# Substitutions in a nanobody directed at ribosomal protein S30

The nanobody covers a surface made mostly of β-strands, with a few adjoining loop residues, on the 30S ribosomal protein S30 from an unclassified Colwellia. Aliphatic side chains share this surface with polar and charged ones. All structures and binding outcomes here are computed from modelled interfaces, and none is measured.

Target sequence: MKIDIQNTLVDYDPTLEADIQRRLMLAFSNVKSHISSVTIILTNVLSRTAQHTKHCSLIITLKQFSEILIEDSQVDIYSAIDRTIQKATRLIYRKTSSQANTR

Starting nanobody: QVQLQESGGGLVQAGGSLRLSCAASGRTRFIKILGWFRQAPGKEREFVAAIRRRSGSTKYVDSVKGRFTISRDNSKNTVYLEMNSLKPEDTAVYYCGASLIDAPDAADINAYIYWGQGTQVTVSS

A model of the two together, with the target as the first chain:
């Protein structure tokens, strides 16, 4: 699973890249065989009320399905990353499961 | 993973017209906004115009309204900037930018993460 990190945050923490790689490897460990690559993109974005937010875009290239885009914005960058990863994990699990996991 | 290629810049007399093009290639299906920015010598890159890829809605900086028109081709991967009634203050390097974010403000430069190399526009008096 190839990981590409594109960080455009002005207030970037130098340890953030290592934290992202660790979180992605852990979160996708059970679906790694279905994933060719993961691109994570971090930006500062103004909300509709001109509040500064952190935006996370996660682009996942799957081996047997169409490429997917998952995204979230939060005031805190780790919250944006974690919520985006959670959304991605649920979606990949649904696509790759032989049974519906709805209840 | 998006490549942007600008073309169409050049030298023109005041009152003249130019048409800039920006062709996007690579992972283009996730592009939400394509925009034009410009940078005059010694100044910061400033917003000129943008078009939202899905809706086609446009935004312009006030100084170019009525003179510049942004548009796109059928593929939505090429955008154009028709520049009419050009003034010396329009002299700049013009950059094409792409955003994967449907940012609430299309002029928010931070939302643009892919950039072209730029094309020079020079307007002589």
């Amino acid at each position: 699973m190839k990981i590409d990190i594109q960080n455009t945050l002005v207030d970037y923490d130098p340890t953030l890249e290592a934290d992202i790689q660790r979180r992605l490897m852990l979160a996708f460990s059970n679906v790694k065989s279905h994933i060719s690559s993961v691109t994570i993109i971090l930006t500062n974005v103004l909300s509709r009320t001109a509040q500064h937010t952190k935006h996370c875009s996660l682009i996942i290239t799957l081996k047997q399905f169409s490429e997917i885009l998952i995204e979230d914005s939060q005031v805190d960058i780790y919250s944006a990353i974690d919520r985006t990863i959670q959304k991605a994990t649920r979606l990949i699990y649904r696509k790759t499961s032989s049974q519906a996991n709805t209840r | 993973q998006v490549q942007l290629q600008e073309s169409g810049g050049g030298l023109v007399q005041a009152g003249g017209s130019l048409r800039l093009s920006c062709a996007a290639s690579g992972r283009t299906r996730f592009i939400k906004i394509l925009g034009w920015f410009r940078q005059a010598p010694g100044k910061e890159r400033e917003f000129v115009a943008a078009i939202r890829r899905r809706s086609g809605s446009t935004k312009y900086v006030d100084s170019v309204k009525g003179r510049f028109t942004i548009s796109r081709d059928n593929s939505k991967n090429t955008v154009y900037l028709e520049m009419n009634s050009l003034k010396p203050e329009d002299t700049a390097v013009y950059y094409c930018g792409a955003s994967l974010i449907d940012a609430p403000d299309a002029a928010d430069i931070n939302a643009y993460i892919y950039w072209g190399q730029g094309t020079q526009v020079t307007v002589s008096s």

Numbering is sequential along each chain and follows no antibody scheme. Initially, the binder's CDR1 loop lies against target Ile59, Glu67, Ile68 and Leu69, while CDR3 covers target Ile41, Asn44, Leu46, Arg48 and His55. Each trial makes substitutions in the incumbent, the best binder so far, and is compared with it.

## Trial 1. Asp108→Thr

The Asp108→Thr variant is predicted to bind the target worse than the starting design. In CDR3, Asp108 rests against target Leu46 and hydrogen-bonds to its backbone. The variant cannot be placed reliably, so its contacts are unknown, but neutral, branched threonine may be a poorer partner for that backbone than a carboxylate. Asp108 stays.

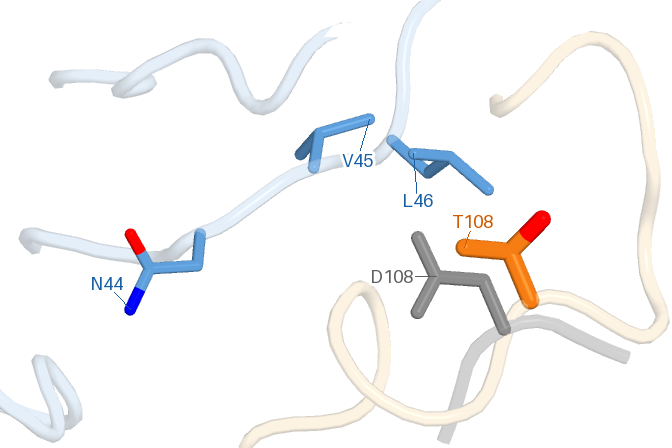
Asp108→Thr beside target Asn44, Val45 and Leu46, with the old side chain in gray, the new one in orange and target residues in blue. Here and below, any dashes link polar atoms that lie close in one sampled model; a bond that most other predictions lack is treated as absent in the text.

## Trial 2. Arg29→Tyr + Phe30→Gly + Leu100→Val + Ile113→Met

Compared with the incumbent, the binder carrying Arg29→Tyr + Phe30→Gly + Leu100→Val + Ile113→Met shows a predicted loss of affinity. In CDR1, Arg29 forms a salt bridge and a backbone hydrogen bond with target Glu67, and Phe30 lies across target Ile59, Glu67, Ile68 and Leu69. In CDR3, Leu100 only grazes the surface, while Ile113 meets target Ile41. Losing a charge and a ring could explain the result, but the variant's pose is uncertain and no cause is isolated. The set is dropped.

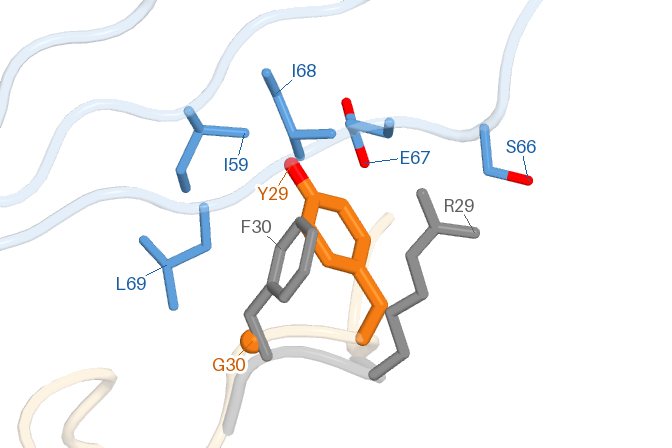
Arg29→Tyr + Phe30→Gly, overlaid on the earlier pose, with target Ile59 and Ser66 to Leu69.

## Trial 3. Phe30→Ala

With Phe30→Ala on the binder, computed affinity decreases relative to the incumbent. A methyl group replaces the ring that covers the patch around target Ile59 and Leu69, and no dependable complex emerges. Alanine is probably too small to bury this largely nonpolar surface, and it is not adopted.

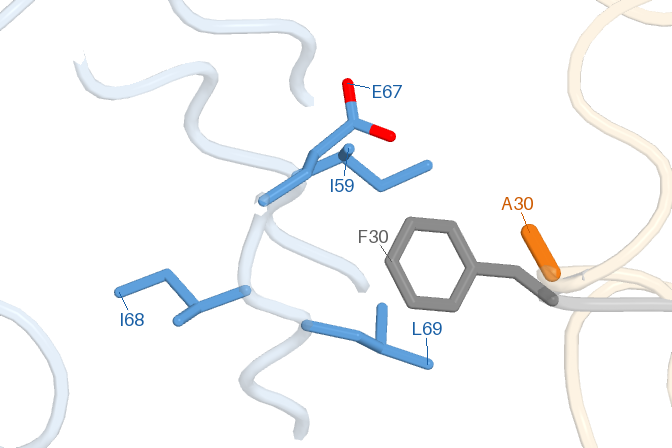
Phe30→Ala, overlaid on the earlier pose, with target Ile59, Glu67, Ile68 and Leu69.

## Trial 4. Phe30→Leu

Set against the incumbent, Phe30→Leu comes out worse in predicted binding. Leucine keeps much of the hydrophobic character of phenylalanine, yet this variant also lacks a well-defined pose. Hydrophobicity alone therefore seems insufficient beside target Ile59 and Leu69, where a broad, flat side chain may fit better than a branched one. The incumbent stands.

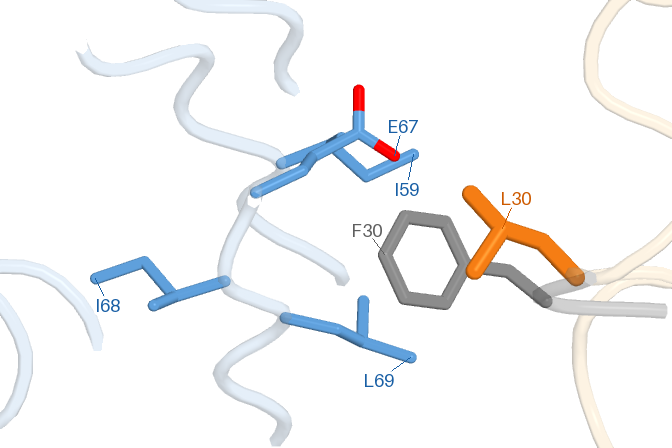
Phe30→Leu with target Ile59, Glu67, Ile68 and Leu69.

## Trial 5. Phe30→Trp

Following Phe30→Trp, the target is expected to be bound better than by the incumbent. Trp30 preserves the packing against target Ile59, Ile68 and Leu69 and adds a hydrogen bond to target Glu67, although binder Arg29 loses its bond to that residue's backbone. The indole offers a larger aromatic face and an NH donor, which plausibly suit a nonpolar patch with an acidic neighbour. Alanine and leucine offer neither. This variant becomes the incumbent.

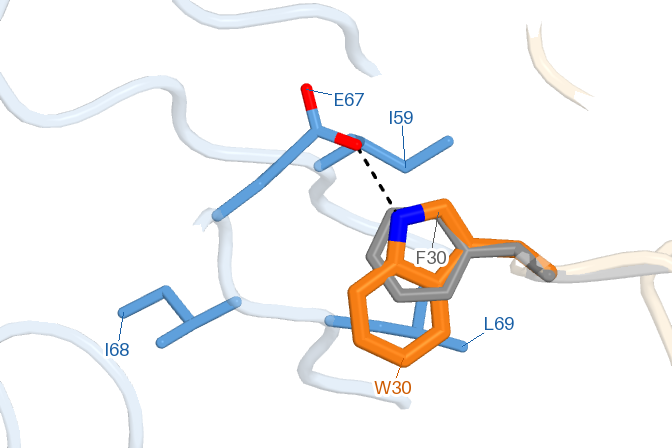
Phe30→Trp with target Ile59, Glu67, Ile68 and Leu69.

## Trial 6. Arg27→Ile

The Arg27→Ile variant is predicted to bind far worse than the incumbent. Arg27 of CDR1 hydrogen-bonds to target Thr39, leans on target Ile59 and forms a salt bridge with target Glu67. The variant has no trustworthy pose, but an isoleucine side chain can make neither polar interaction, a likely reason for the loss. Arg27 is retained.

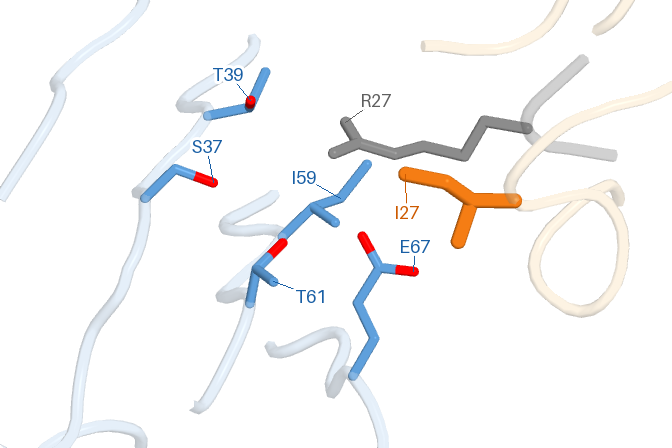
Arg27→Ile with target Ser37, Thr39, Ile59, Thr61 and Glu67.

## Trial 7. Ile33→Val + Ile101→Val + Pro104→Tyr + Asp105→Gln

Compared with the incumbent, the binder carrying Ile33→Val + Ile101→Val + Pro104→Tyr + Asp105→Gln shows a gain in predicted affinity. In CDR3, Tyr104 lies against target Ser47 and Arg48, as proline does, and adds a hydrogen bond to that arginine. Gln105 reaches target Leu46, whereas the aspartate has no lasting contact. The shorter Val101 keeps target Val45 and His55 but gives up target Thr43. CDR1 position 33 makes no persistent contact in either form, and the unchanged binder Ile113 picks up target Thr8.

Fuller engagement of target Leu46 to Arg48 may underlie the gain, though no single substitution can be credited. All four are carried forward.

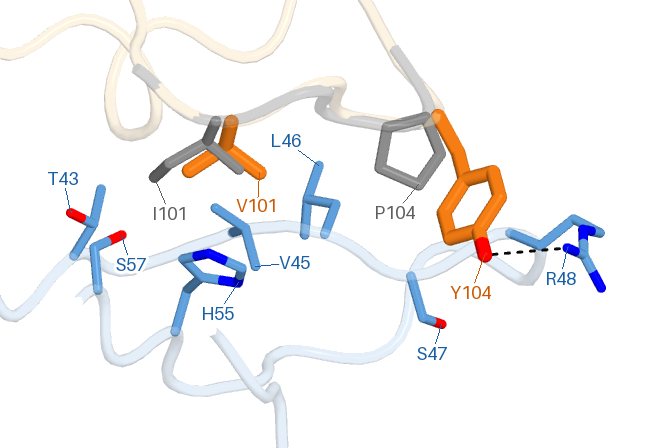
Pro104→Tyr + Ile101→Val with target Thr43, Val45 to Arg48, His55 and Ser57.

## Trial 8. Arg27→Asn + Leu100→Trp + Asp108→Glu + Ala111→Lys

With Arg27→Asn + Leu100→Trp + Asp108→Glu + Ala111→Lys, computed affinity falls far below the incumbent's. Asparagine cannot form the salt bridge to target Glu67, and glutamate may overshoot the backbone of target Leu46. Binder Leu100 and Ala111, which only skim the surface, both become much larger. Without a reliable model of the complex, these possible costs remain conjecture. Nothing is kept.

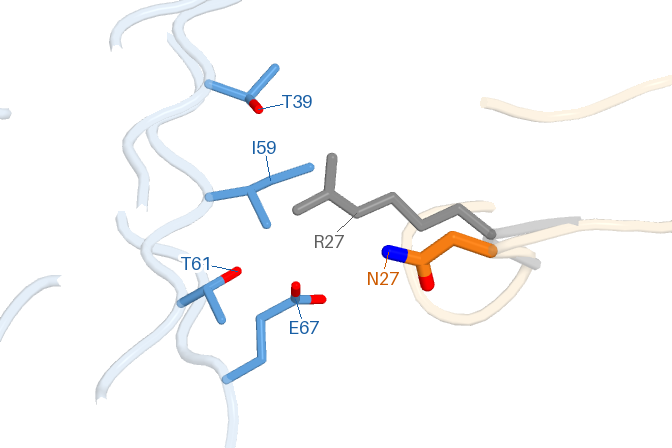
Arg27→Asn, overlaid on the earlier pose, with target Thr39, Ile59, Thr61 and Glu67.

## Trial 9. Arg27→Tyr + Trp30→Gln + Ile113→Leu + Tyr114→Asp

Against the incumbent, Arg27→Tyr + Trp30→Gln + Ile113→Leu + Tyr114→Asp comes out far worse in modelled binding. CDR1 loses both the arginine and the indole that engage target Ile59 and Glu67. In the incumbent's CDR3, Ile113 contacts target Thr8, Ile41 and Thr43, while Tyr114 brushes target Gln6 and Ile41. The CDR1 losses are a plausible cause, but the new contacts are unresolved and the effects inseparable. The incumbent is unchanged.

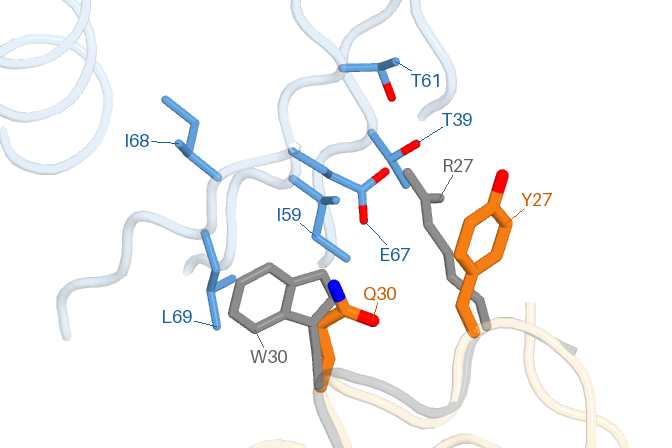
Trp30→Gln + Arg27→Tyr, overlaid on the earlier pose, with target Thr39, Ile59 and Glu67 to Leu69.

## Trial 10. Arg29→Leu + Tyr104→Asn + Asn110→His + Ile113→Val

Following Arg29→Leu + Tyr104→Asn + Asn110→His + Ile113→Val, the target is expected to be bound far more weakly. Binder Arg29 is by now marginal to the interface. In CDR3, however, Tyr104 engages target Ser47 and Arg48, Asn110 meets target Asn44, and Ile113 covers target Thr8, Ile41 and Thr43. Smaller side chains at 104 and 113 may thin this packing, though the variant's placement is too uncertain to tell. The set is discarded.

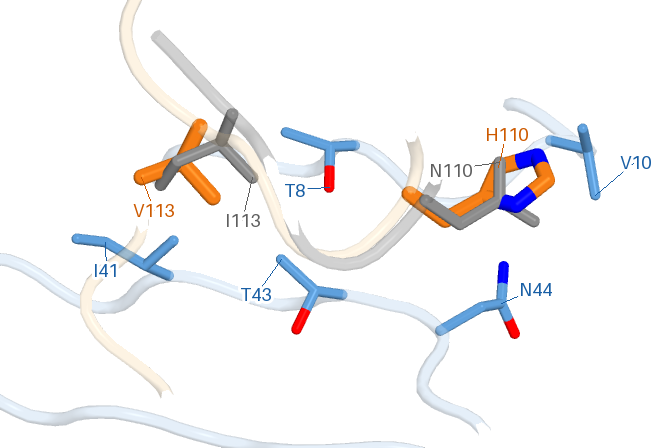
Ile113→Val + Asn110→His with target Thr8, Val10, Ile41, Thr43 and Asn44.

## Trial 11. Arg27→Val

The Arg27→Val variant is predicted to bind far worse than the incumbent. Like isoleucine, valine yields no settled pose and has no polar group for target Thr39 or Glu67. Both results suggest that nonpolar bulk cannot replace the reach and charge of Arg27, which remains.

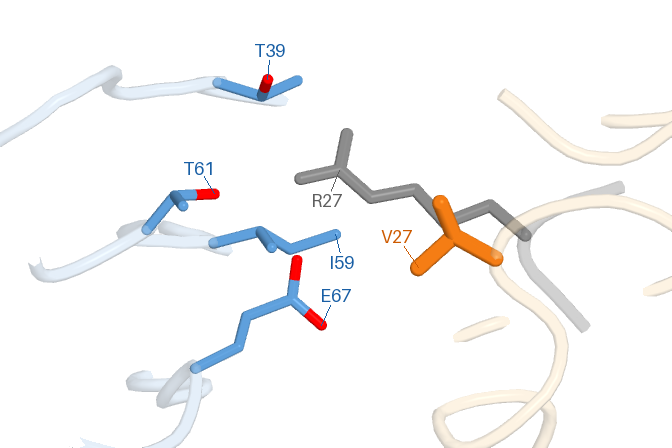
Arg27→Val with target Thr39, Ile59, Thr61 and Glu67.

## Trial 12. Asp108→Thr

Compared with the present incumbent, the binder carrying Asp108→Thr shows a large predicted loss of affinity. Unlike in trial 1, the new contacts can be read. Thr108 scarcely reaches target Leu46 and lacks the hydrogen bond to its backbone, and binder Asn110 comes away from target Asn44. Added packing between binder Arg27 and target Glu67 evidently does not compensate. Asp108 appears to anchor this part of CDR3 and is kept.

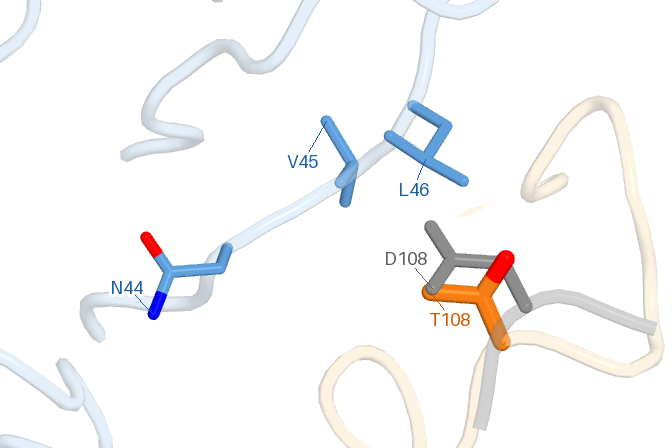
Asp108→Thr with target Asn44, Val45 and Leu46.

## Trial 13. Trp30→Tyr + Val33→Ile + Val101→Ser + Tyr104→Glu

With Trp30→Tyr + Val33→Ile + Val101→Ser + Tyr104→Glu, computed affinity drops steeply relative to the incumbent. Tyrosine may not reproduce the indole's packing or its bond to target Glu67, and serine offers little nonpolar surface to target Val45 and His55. Glutamate could in principle pair with target Arg48, but it removes the ring lying there. Binder Val33 has no stable contact to lose. No credible pose is available to distinguish these explanations, and the set is dropped.

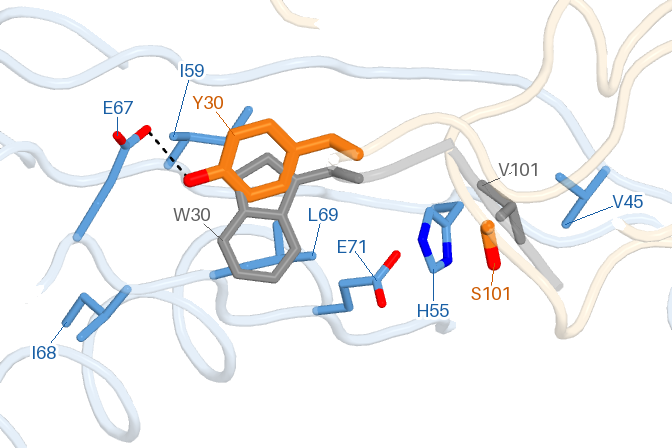
Trp30→Tyr + Val101→Ser with target Val45, His55, Ile59, Glu67 to Leu69 and Glu71.

## Trial 14. Leu100→Thr

With the incumbent as reference, Leu100→Thr comes out worse in predicted binding. Leu100 makes only glancing contact with target Ile41, Ile59 and Glu71, and Thr100 touches target Ser57 and Glu71 just as lightly. These contacts do not explain the loss. Leucine, which is retained, may help shape CDR3.

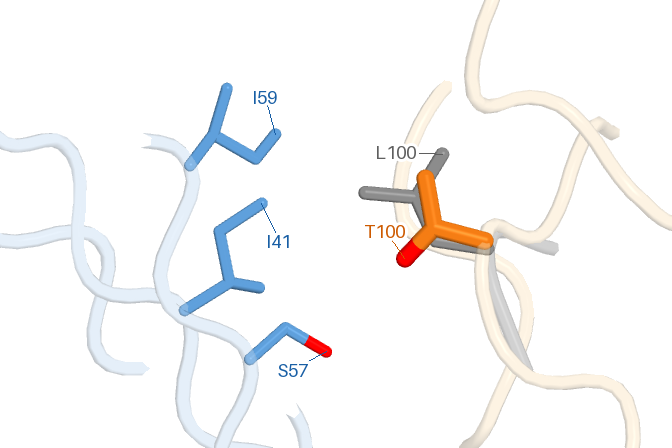
Leu100→Thr with target Ile41, Ser57 and Ile59.

## Trial 15. Arg27→Lys + Trp30→Tyr + Tyr104→Thr + Ile113→Leu

Following Arg27→Lys + Trp30→Tyr + Tyr104→Thr + Ile113→Leu, the target is expected to be bound far worse than by the incumbent. Lysine conserves charge and tyrosine aromaticity, but both alter the hydrogen-bond geometry offered to target Glu67. Threonine removes the ring beside target Arg48, and leucine changes the shape presented to target Ile41. Exact fit may matter as well as chemical class, although the pose is unreliable and no substitution is isolated. None is adopted.

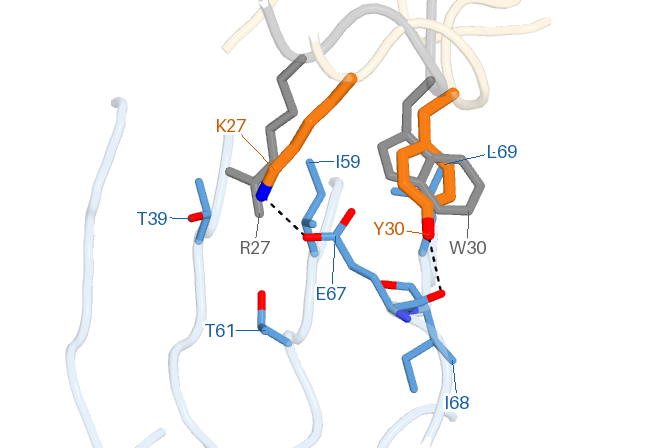
Trp30→Tyr + Arg27→Lys with target Thr39, Ile59, Thr61 and Glu67 to Leu69.

## Trial 16. Ala103→Leu

The Ala103→Leu variant is predicted to bind better than the incumbent. Ala103 in CDR3 has no sustained contact, and Leu103 only grazes target Val45. Elsewhere, binder Gln105 gains a hydrogen bond to the backbone of target Arg48, while binder Asn110 and Ile113 lose their packing against target Asn44 and Ile41, respectively. The benefit may thus be indirect, arising from a shift in how the loop sits. Leu103 is carried forward.

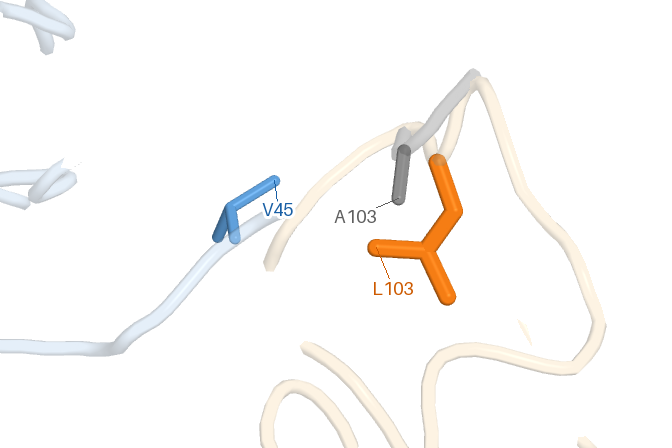
Ala103→Leu with target Val45.

## The final design

The best design overall carries Phe30→Trp + Ile33→Val + Ile101→Val + Ala103→Leu + Pro104→Tyr + Asp105→Gln. It is predicted to bind far better than the starting nanobody, and its interface is modelled with confidence.

Final sequence: QVQLQESGGGLVQAGGSLRLSCAASGRTRWIKVLGWFRQAPGKEREFVAAIRRRSGSTKYVDSVKGRFTISRDNSKNTVYLEMNSLKPEDTAVYYCGASLVDLYQAADINAYIYWGQGTQVTVSS

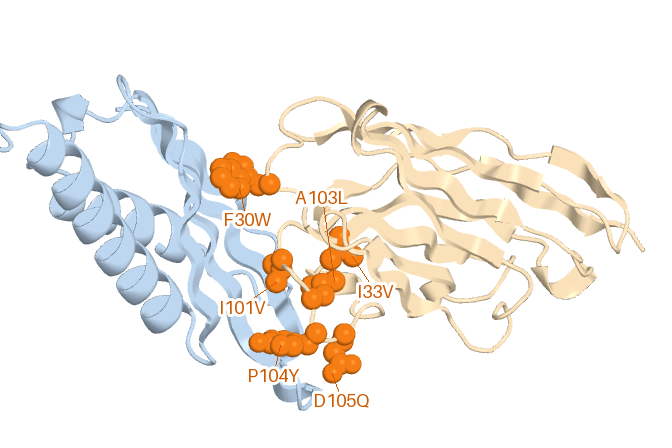
The whole final complex, with the target in pale blue, the binder in pale orange and side chains that differ from the start as orange spheres.

## What this target wants from a binder

In CDR1, the predictions favor arginine at 27, spanning target Thr39, Ile59 and Glu67, and tryptophan at 30, covering target Ile59, Ile68 and Leu69 while hydrogen-bonding to target Glu67. Binder Lys32 adds a salt bridge to target Glu71, though no trial tests it.

In CDR3, they favor aspartate at 108 to bond the backbone of target Leu46, and leucines at 100 and 103 despite their faint contacts. Support for the other positions comes only from combined substitutions. Nonpolar Val101 meets target Val45 and His55, aromatic Tyr104 lies on target Ser47 and Arg48, polar Gln105 bonds to the backbone of those two residues, and Ile113 rests on target Thr8.

The predictions argue against branched aliphatic residues at binder position 27, alanine or leucine at 30, threonine at 100 or 108, and the tested combinations that replace Arg27, Trp30 or Tyr104. Overall, they favor side chains that both pack against this surface and make a well-placed polar bond to it.